Researcher: This site mixes exposed hydrophobic side chains with lysines, arginine and hydroxyl groups. How does a small protein cover the greasy parts while satisfying their polar neighbours? The target is a phage integrase N-terminal SAM-like domain-containing protein from Terrimonas sp. H1YJ31.

Target sequence: MRCKAKDYVTIVQQASSKVTGFEQLYKDLERAINVSGKSKSTLTNYARQLAHLALHYQQLPTDLDNEQVLDYLHLVKSNGSPSATFFKFTVYGMRYACKLRGLPYQQF

Starting minibinder: SPSSKISLPGLLEVMRAVLVENGPIPEGEGEPDDSDAEDAGRPATPEDQATIDKVLDALKEAIAS

This is the structural model for those sequences.
């Protein structure tokens, strides 16, 4: 019994349904943001950046290699006029995702 | 899988360092807020374009090293 609900499907909902593990990543991100006291706007923008990246590659953002990340950023620049602040959200969203998945910068 | 590749978290720190040095992340204020969310949607300025080019160049160099 499907209705027209997909006309309102957010990019985060699309990624959650299409990319294995993304829904759980989003739930973990939401919890981490709420505990830290960050705004819902921060959560929304981090989640959107992660979802776009996940849908582009059909892969969890934390599973991407460095060349995929670089190529994506070139594509974003080539296809639009992104602000540097747009890139700020990409960095911080990805940092949180990596942290949630145990990719620590200092513990190797 | 070459062992000389920078890690993904390492790459993200290179990106962040360039953004701190070149404007959109003030030192001591790391994370985005509501004013940043509104700012992220605006068209790039020439300063943004220069900063983004520096980010992309730095990432390319980090991957190549």
């Amino acid at each position: 019994m499907r209705c027209k609900a997909k006309d309102y499907v957010t990019i985060v909902q699309q990624a959650s349904s299409k990319v294995t593990g993304f829904e759980q990543l989003y739930k973990d991100l939401e919890r981490a943001i709420n505990v830290s006291g960050k705004s819902k706007s921060t959560l929304t923008n981090y989640a959107r950046q992660l979802a776009h990246l996940a849908l582009h590659y059909q892969q969890l953002p934390t599973d991407l290699d460095n060349e995929q990340v670089l190529d994506y950023l070139h594509l974003v620049k080539s296809n639009g006029s992104p602000s540097a602040t747009f890139f700020k959200f990409t960095v911080y969203g990805m940092r949180y995702a990596c942290k949630l998945r145990g990719l620590p910068y200092q513990q190797f | 899988s070459p062992s000389s590749k920078i890690s993904l978290p390492g790459l993200l720190e290179v990106m962040r360092a360039v953004l701190v040095e070149n404007g959109p992340i003030p030192e001591g204020e790391g994370e985005p807020d509501d004013s940043d969310a509104e700012d992220a949607g605006r068209p790039a300025t020439p300063e943004d374009q220069a900063t983004i080019d520096k980010v992309l160049d730095a990432l390319k160099e980090a991957i190549a090293s």

Modeller: The binder lays three helices and their connecting loops across that surface. Every structure and binding outcome here is a prediction, with no measurement behind it. Substitutions always refer to the binder, and the starting design is the current lead.

Researcher: What does L8F+R16I+E31M+D36R do? Binder L8 rests on target T62, M94 and C98, R16 hydrogen-bonds to target Y92, and E31 and D36 form salt bridges with target K38 and K88.

Modeller: Computed binding goes down sharply. F8 and I16 still find hydrophobic partners, but the hydrogen bond and both salt bridges disappear. Replacing acids that face lysines is a plausible cost, though the four effects cannot be separated.

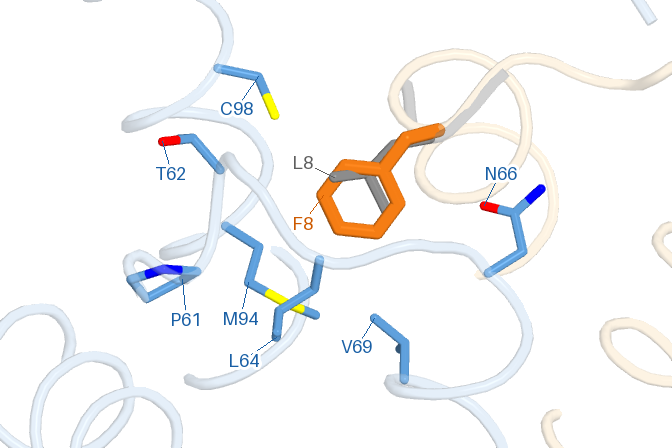
L8F near target T62, V69, M94 and C98, with the old side chain gray, the new one orange and target residues blue. These views use one predicted model apiece and draw its polar contacts as dashes; the description keeps to bonds found in a majority of the models.

Researcher: And P32G+I63L? P32 sits among target Y46, K88, F89 and Y92, while I63 touches target N66, E67 and L70.

Modeller: This variant takes computed binding far down. L63 keeps most of its partners, but G32 holds none. Glycine probably both vacates the aromatic cluster and loosens the loop.

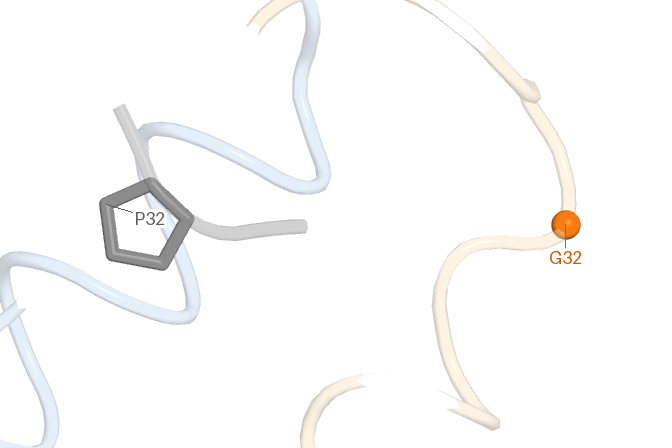
P32G, with the old binder laid onto the new pose.

Researcher: How about L19F+P43L? L19 in the first helix contacts target F87, and P43 only grazes target S81.

Modeller: Computed binding goes down. F19 adds target K88 and V91, and L43 stays peripheral. The hydrogen bond from binder R16 is lost while another forms from binder E29, so the contacts offer no clear explanation.

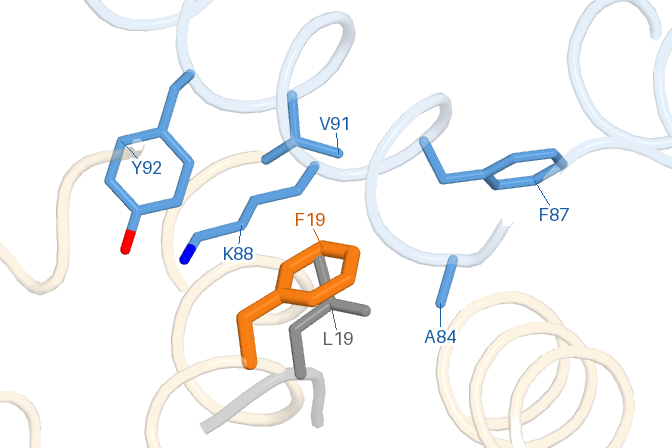
L19F beside target F87, K88 and V91.

Researcher: Take L8K+L12V+E31A+L56Q. Besides the L8 and E31 contacts, this involves L12 on target M94 and R95, and L56 on target L73 and H74.

Modeller: Down goes computed binding, by a wide margin, and no reliable pose emerges. Likely reasons are polar groups at two hydrophobic contacts, a smaller side chain at a third, and the removal of an acid.

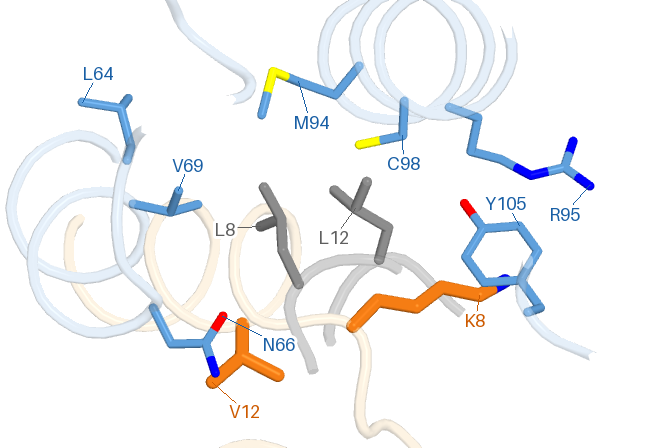
L8K and L12V laid onto the earlier pose, near target V69, M94, R95 and C98.

Researcher: What about L8R+I52W? L8 covers target M94 and C98, and I52 in the third helix lies between target K77, P82, A84 and F87.

Modeller: Computed binding goes down steeply, with the binder's placement uncertain. Arginine would bring charge to a nonpolar patch, and tryptophan may be too large for the isoleucine's space.

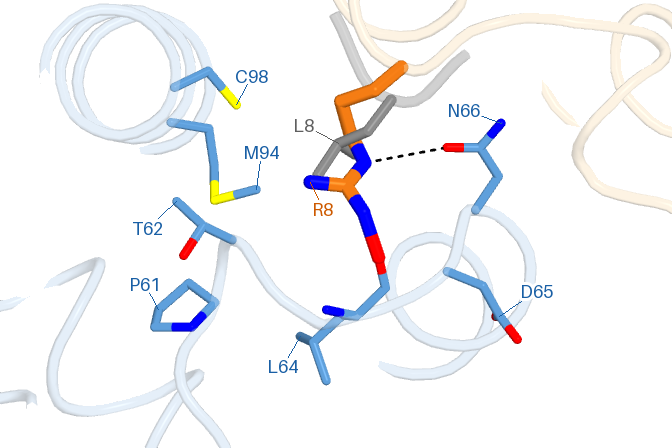
L8R near target T62, M94 and C98.

Researcher: Consider G10Y+G30S+D33E+A37G. G30 makes a backbone hydrogen bond to target Y92, and A37 leans on target F89. G10 just brushes target Y105, as D33 does target T42 and F89.

Modeller: Computed binding goes a long way down. The binder shifts, Y10, S30 and E33 make no lasting contact, and G37 merely skims target R48. The loop may need glycine's backbone freedom at 30, while glycine at 37 could weaken the second helix.

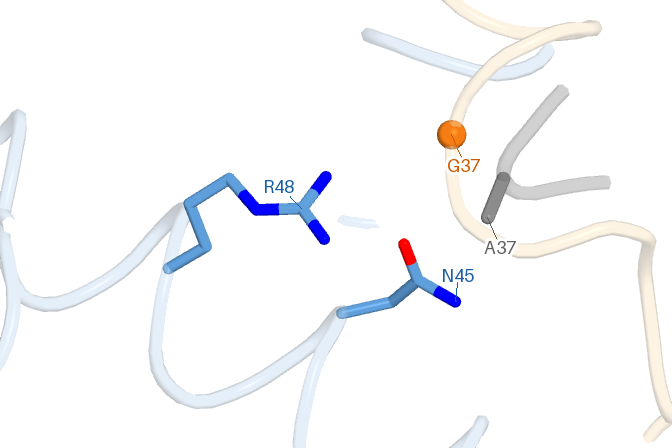
A37G near target N45 and R48, with the old binder laid onto the new pose.

Researcher: How does L19W+P24Y+D48Y+L56S fare? L19 touches target F87, and L56 target L73 and H74. P24 and D48 both contact target A84, with hydrogen bonds to target K88 and A84 respectively.

Modeller: Computed binding is heavily down, and the pose is too uncertain to read. Three large rings might crowd the target's A84 region, while serine would cover less hydrophobic surface.

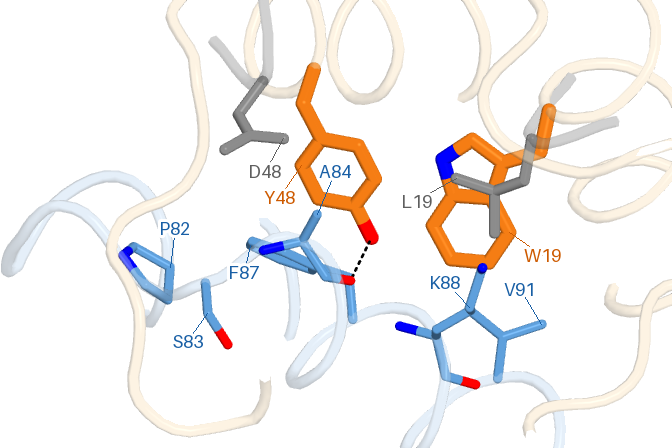
L19W and D48Y around target S83, A84, F87 and K88.

Researcher: And I25L+E31K+I52A+L59F? I25 lies against target K88 and Y92, E31 pairs with target K38, I52 reaches target F87 and its surroundings, and L59 meets target L70.

Modeller: The variant sends computed binding far down, without a dependable pose. K31 would face a like charge, and A52 would probably leave a gap.

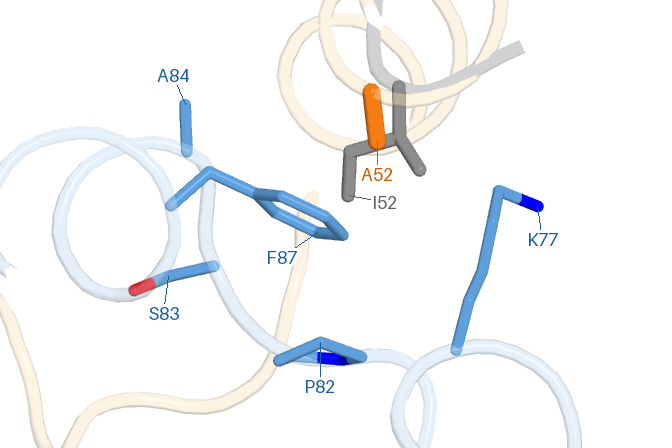
I52A near target K77, P82, A84 and F87.

Researcher: What happens with M15K+P43G? M15 contacts target L73, F87 and V91, whereas P43 hardly reaches target S81.

Modeller: Computed binding goes down greatly, and the complex is poorly defined. Burying lysine among three hydrophobic residues is the likeliest cause, although a more flexible loop could contribute.

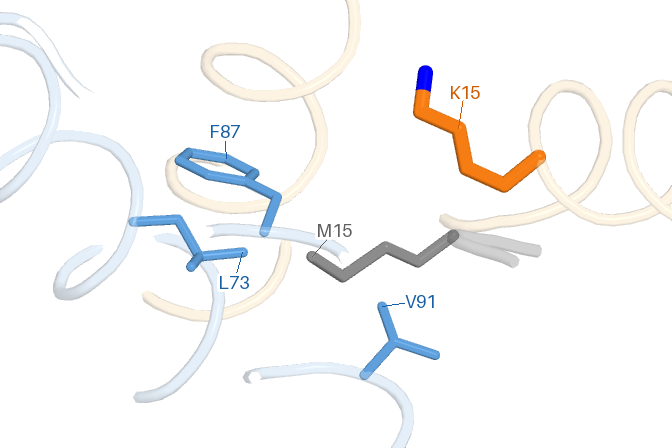
M15K laid onto the earlier pose, beside target L73, F87 and V91.

Researcher: What of I25P+A44S? I25 touches target K88 and Y92, and A44 shares a backbone hydrogen bond with target S81.

Modeller: Computed binding is essentially unchanged, so the starting design remains the current lead. P25 lets go of the target, S44 hydrogen-bonds to the backbone of target P82, and binder E29 gains a salt bridge to target R95. Gains and losses may cancel.

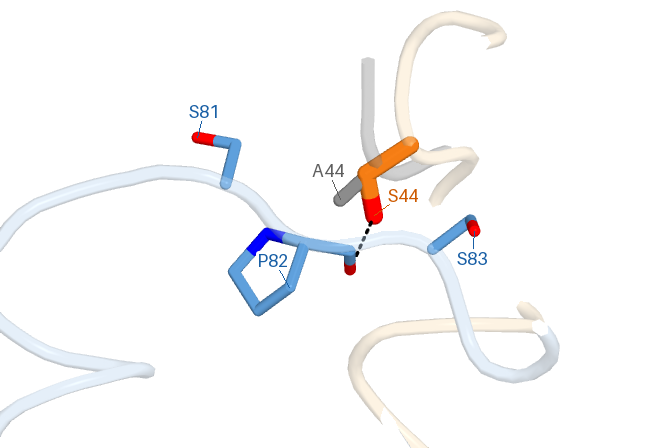
A44S beside target S81, P82 and S83.

Researcher: Now L8Q+D34F. L8 sits on target T62, M94 and C98, and D34 hydrogen-bonds to target S39.

Modeller: Computed binding goes down markedly, leaving no trustworthy pose. Each substitution seems mismatched, with an amide on a greasy patch and a phenyl ring where a hydroxyl needs a partner.

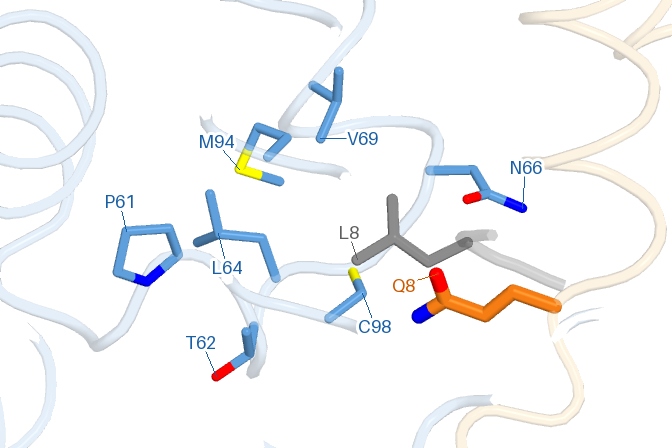
L8Q laid onto the earlier pose, near target T62, M94 and C98.

Researcher: How about S7T+L19F+A40L+L59M? S7 barely reaches target N66, L19 touches target F87, and L59 target L70. A40 rests on target T85 and F89, with a backbone hydrogen bond to target S83.

Modeller: Computed binding goes up, and this variant becomes the current lead. T7 hydrogen-bonds to the backbone of target P104 and Y105. L40 adds target N45 and F86, and M59 adds target V69 and L73. Fuller hydrophobic coverage and the new hydrogen bonds probably help. F19 makes the same contacts as in L19F+P43L, which went down, so its own contribution is unclear.

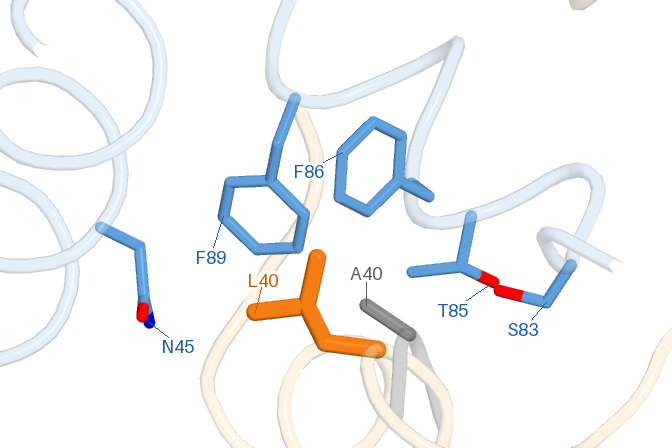
A40L among target N45, S83, T85, F86 and F89.

Researcher: On that background, what does I25M+D39T do? I25 now has no stable target contact. D39 lies against target T85, and its backbone hydrogen-bonds to target S83.

Modeller: Computed binding goes up, and both substitutions join the current lead. M25 stays off the target, while T39 keeps the backbone bond and hydrogen-bonds to target T85. A neutral hydroxyl may be cheaper to bury there than a carboxylate, though neither substitution is isolated.

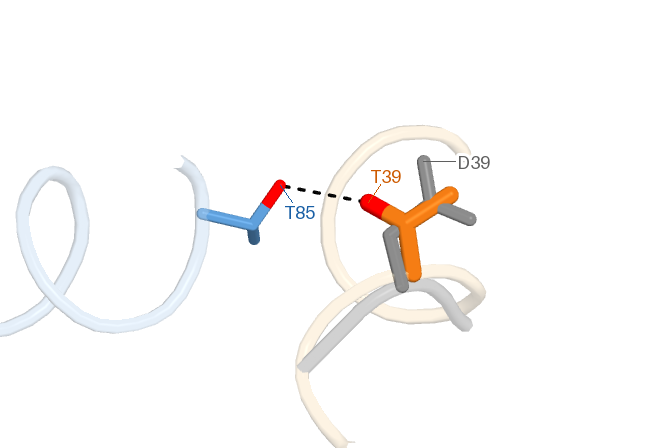
D39T beside target T85.

Researcher: And A37Y+E61A? A37 touches target F89, while E61 has no persistent target partner.

Modeller: The variant brings computed binding down sharply. Y37 gains contact with target S41 and hydrogen bonds to target T42, and A61 remains unengaged. However, the binder's loop loses the E27 salt bridge to target K99 and backbone bonds from E29 and G30. The large ring may gain locally at the loop's expense.

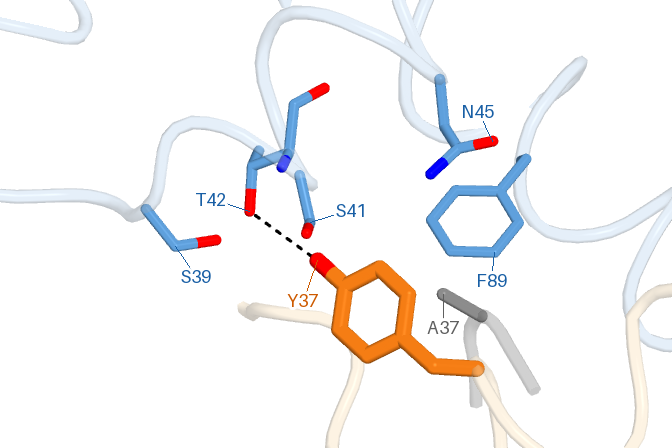
A37Y near target S41, T42 and F89.

Researcher: What about P2L+V55Y? P2 makes no regular target contact, and V55 only grazes target F87.

Modeller: Computed binding goes far down. L2 remains free and Y55 settles against target F87, but the binder moves, losing the bonds from its I6 and T7 to target N66 and P104. Tyrosine may act as a wedge.

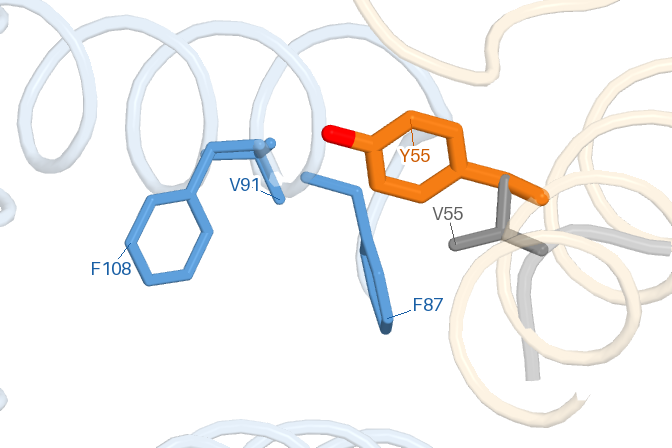
V55Y near target F87, V91 and F108.

Researcher: Take R16A+T39D+P43A+I63M. R16 lies along target Y92 and R95, close to the latter's like charge. T39 bonds to target S83 and T85, P43 skims target S81, and I63 touches target N66, E67 and L70.

Modeller: Computed binding goes down substantially. M63 and A43 preserve their predecessors' contacts. A16 keeps target Y92 but leaves R95, D39 loses the bond to target T85, and the salt bridge to target K99 disappears. This fits a preference for threonine at 39 without proving it. Any relief from charge repulsion appears outweighed.

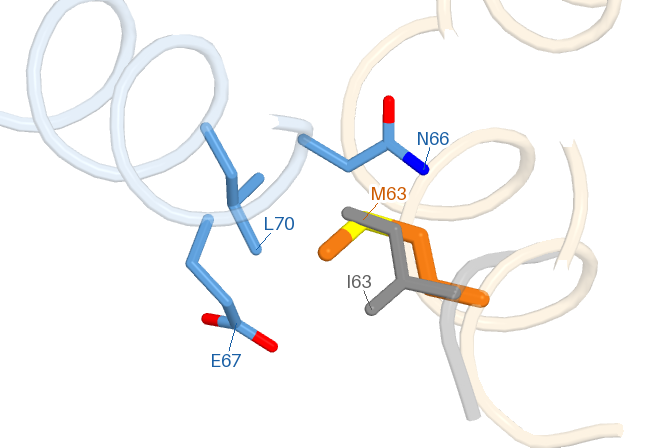
I63M beside target N66, E67 and L70.

Researcher: Which design comes out best overall?

Modeller: The one carrying S7T+L19F+I25M+D39T+A40L+L59M. Its computed binding is far up on the start, with a confidently predicted interface.

Its sequence is: SPSSKITLPGLLEVMRAVFVENGPMPEGEGEPDDSDAETLGRPATPEDQATIDKVLDAMKEAIAS

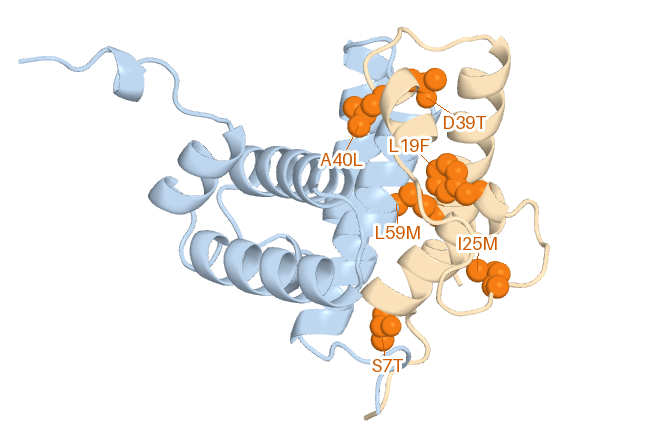
The final complex, with the target pale blue, the binder pale orange and side chains that differ from the start as orange spheres.

Researcher: So what does this target want from a binder?

Modeller: Since substitutions come in groups, the lessons are inferences. The predictions favor hydrophobic side chains at binder positions 8, 12, 15 and 19, covering target F87, V91, M94 and C98, and at 52, 56, 59 and 63, covering target V69, L70, L73 and F87. Around target F89, they favor proline at 32, alanine at 37 and leucine at 40.

For polar contacts, they favor binder acids at 27, 31, 36 and 53 facing target K99, K38, K88 and K77. Threonines at 7 and 39 supply hydrogen bonds, as do aspartates at 34 and 48 and the backbone of G30.

They disfavor charged or polar side chains at binder 8, 15 and 56, replacing the acids that face lysines, glycine at 32, and large rings at 37, 52 or 55. An added contact seems to help only when the rest of the interface stays seated.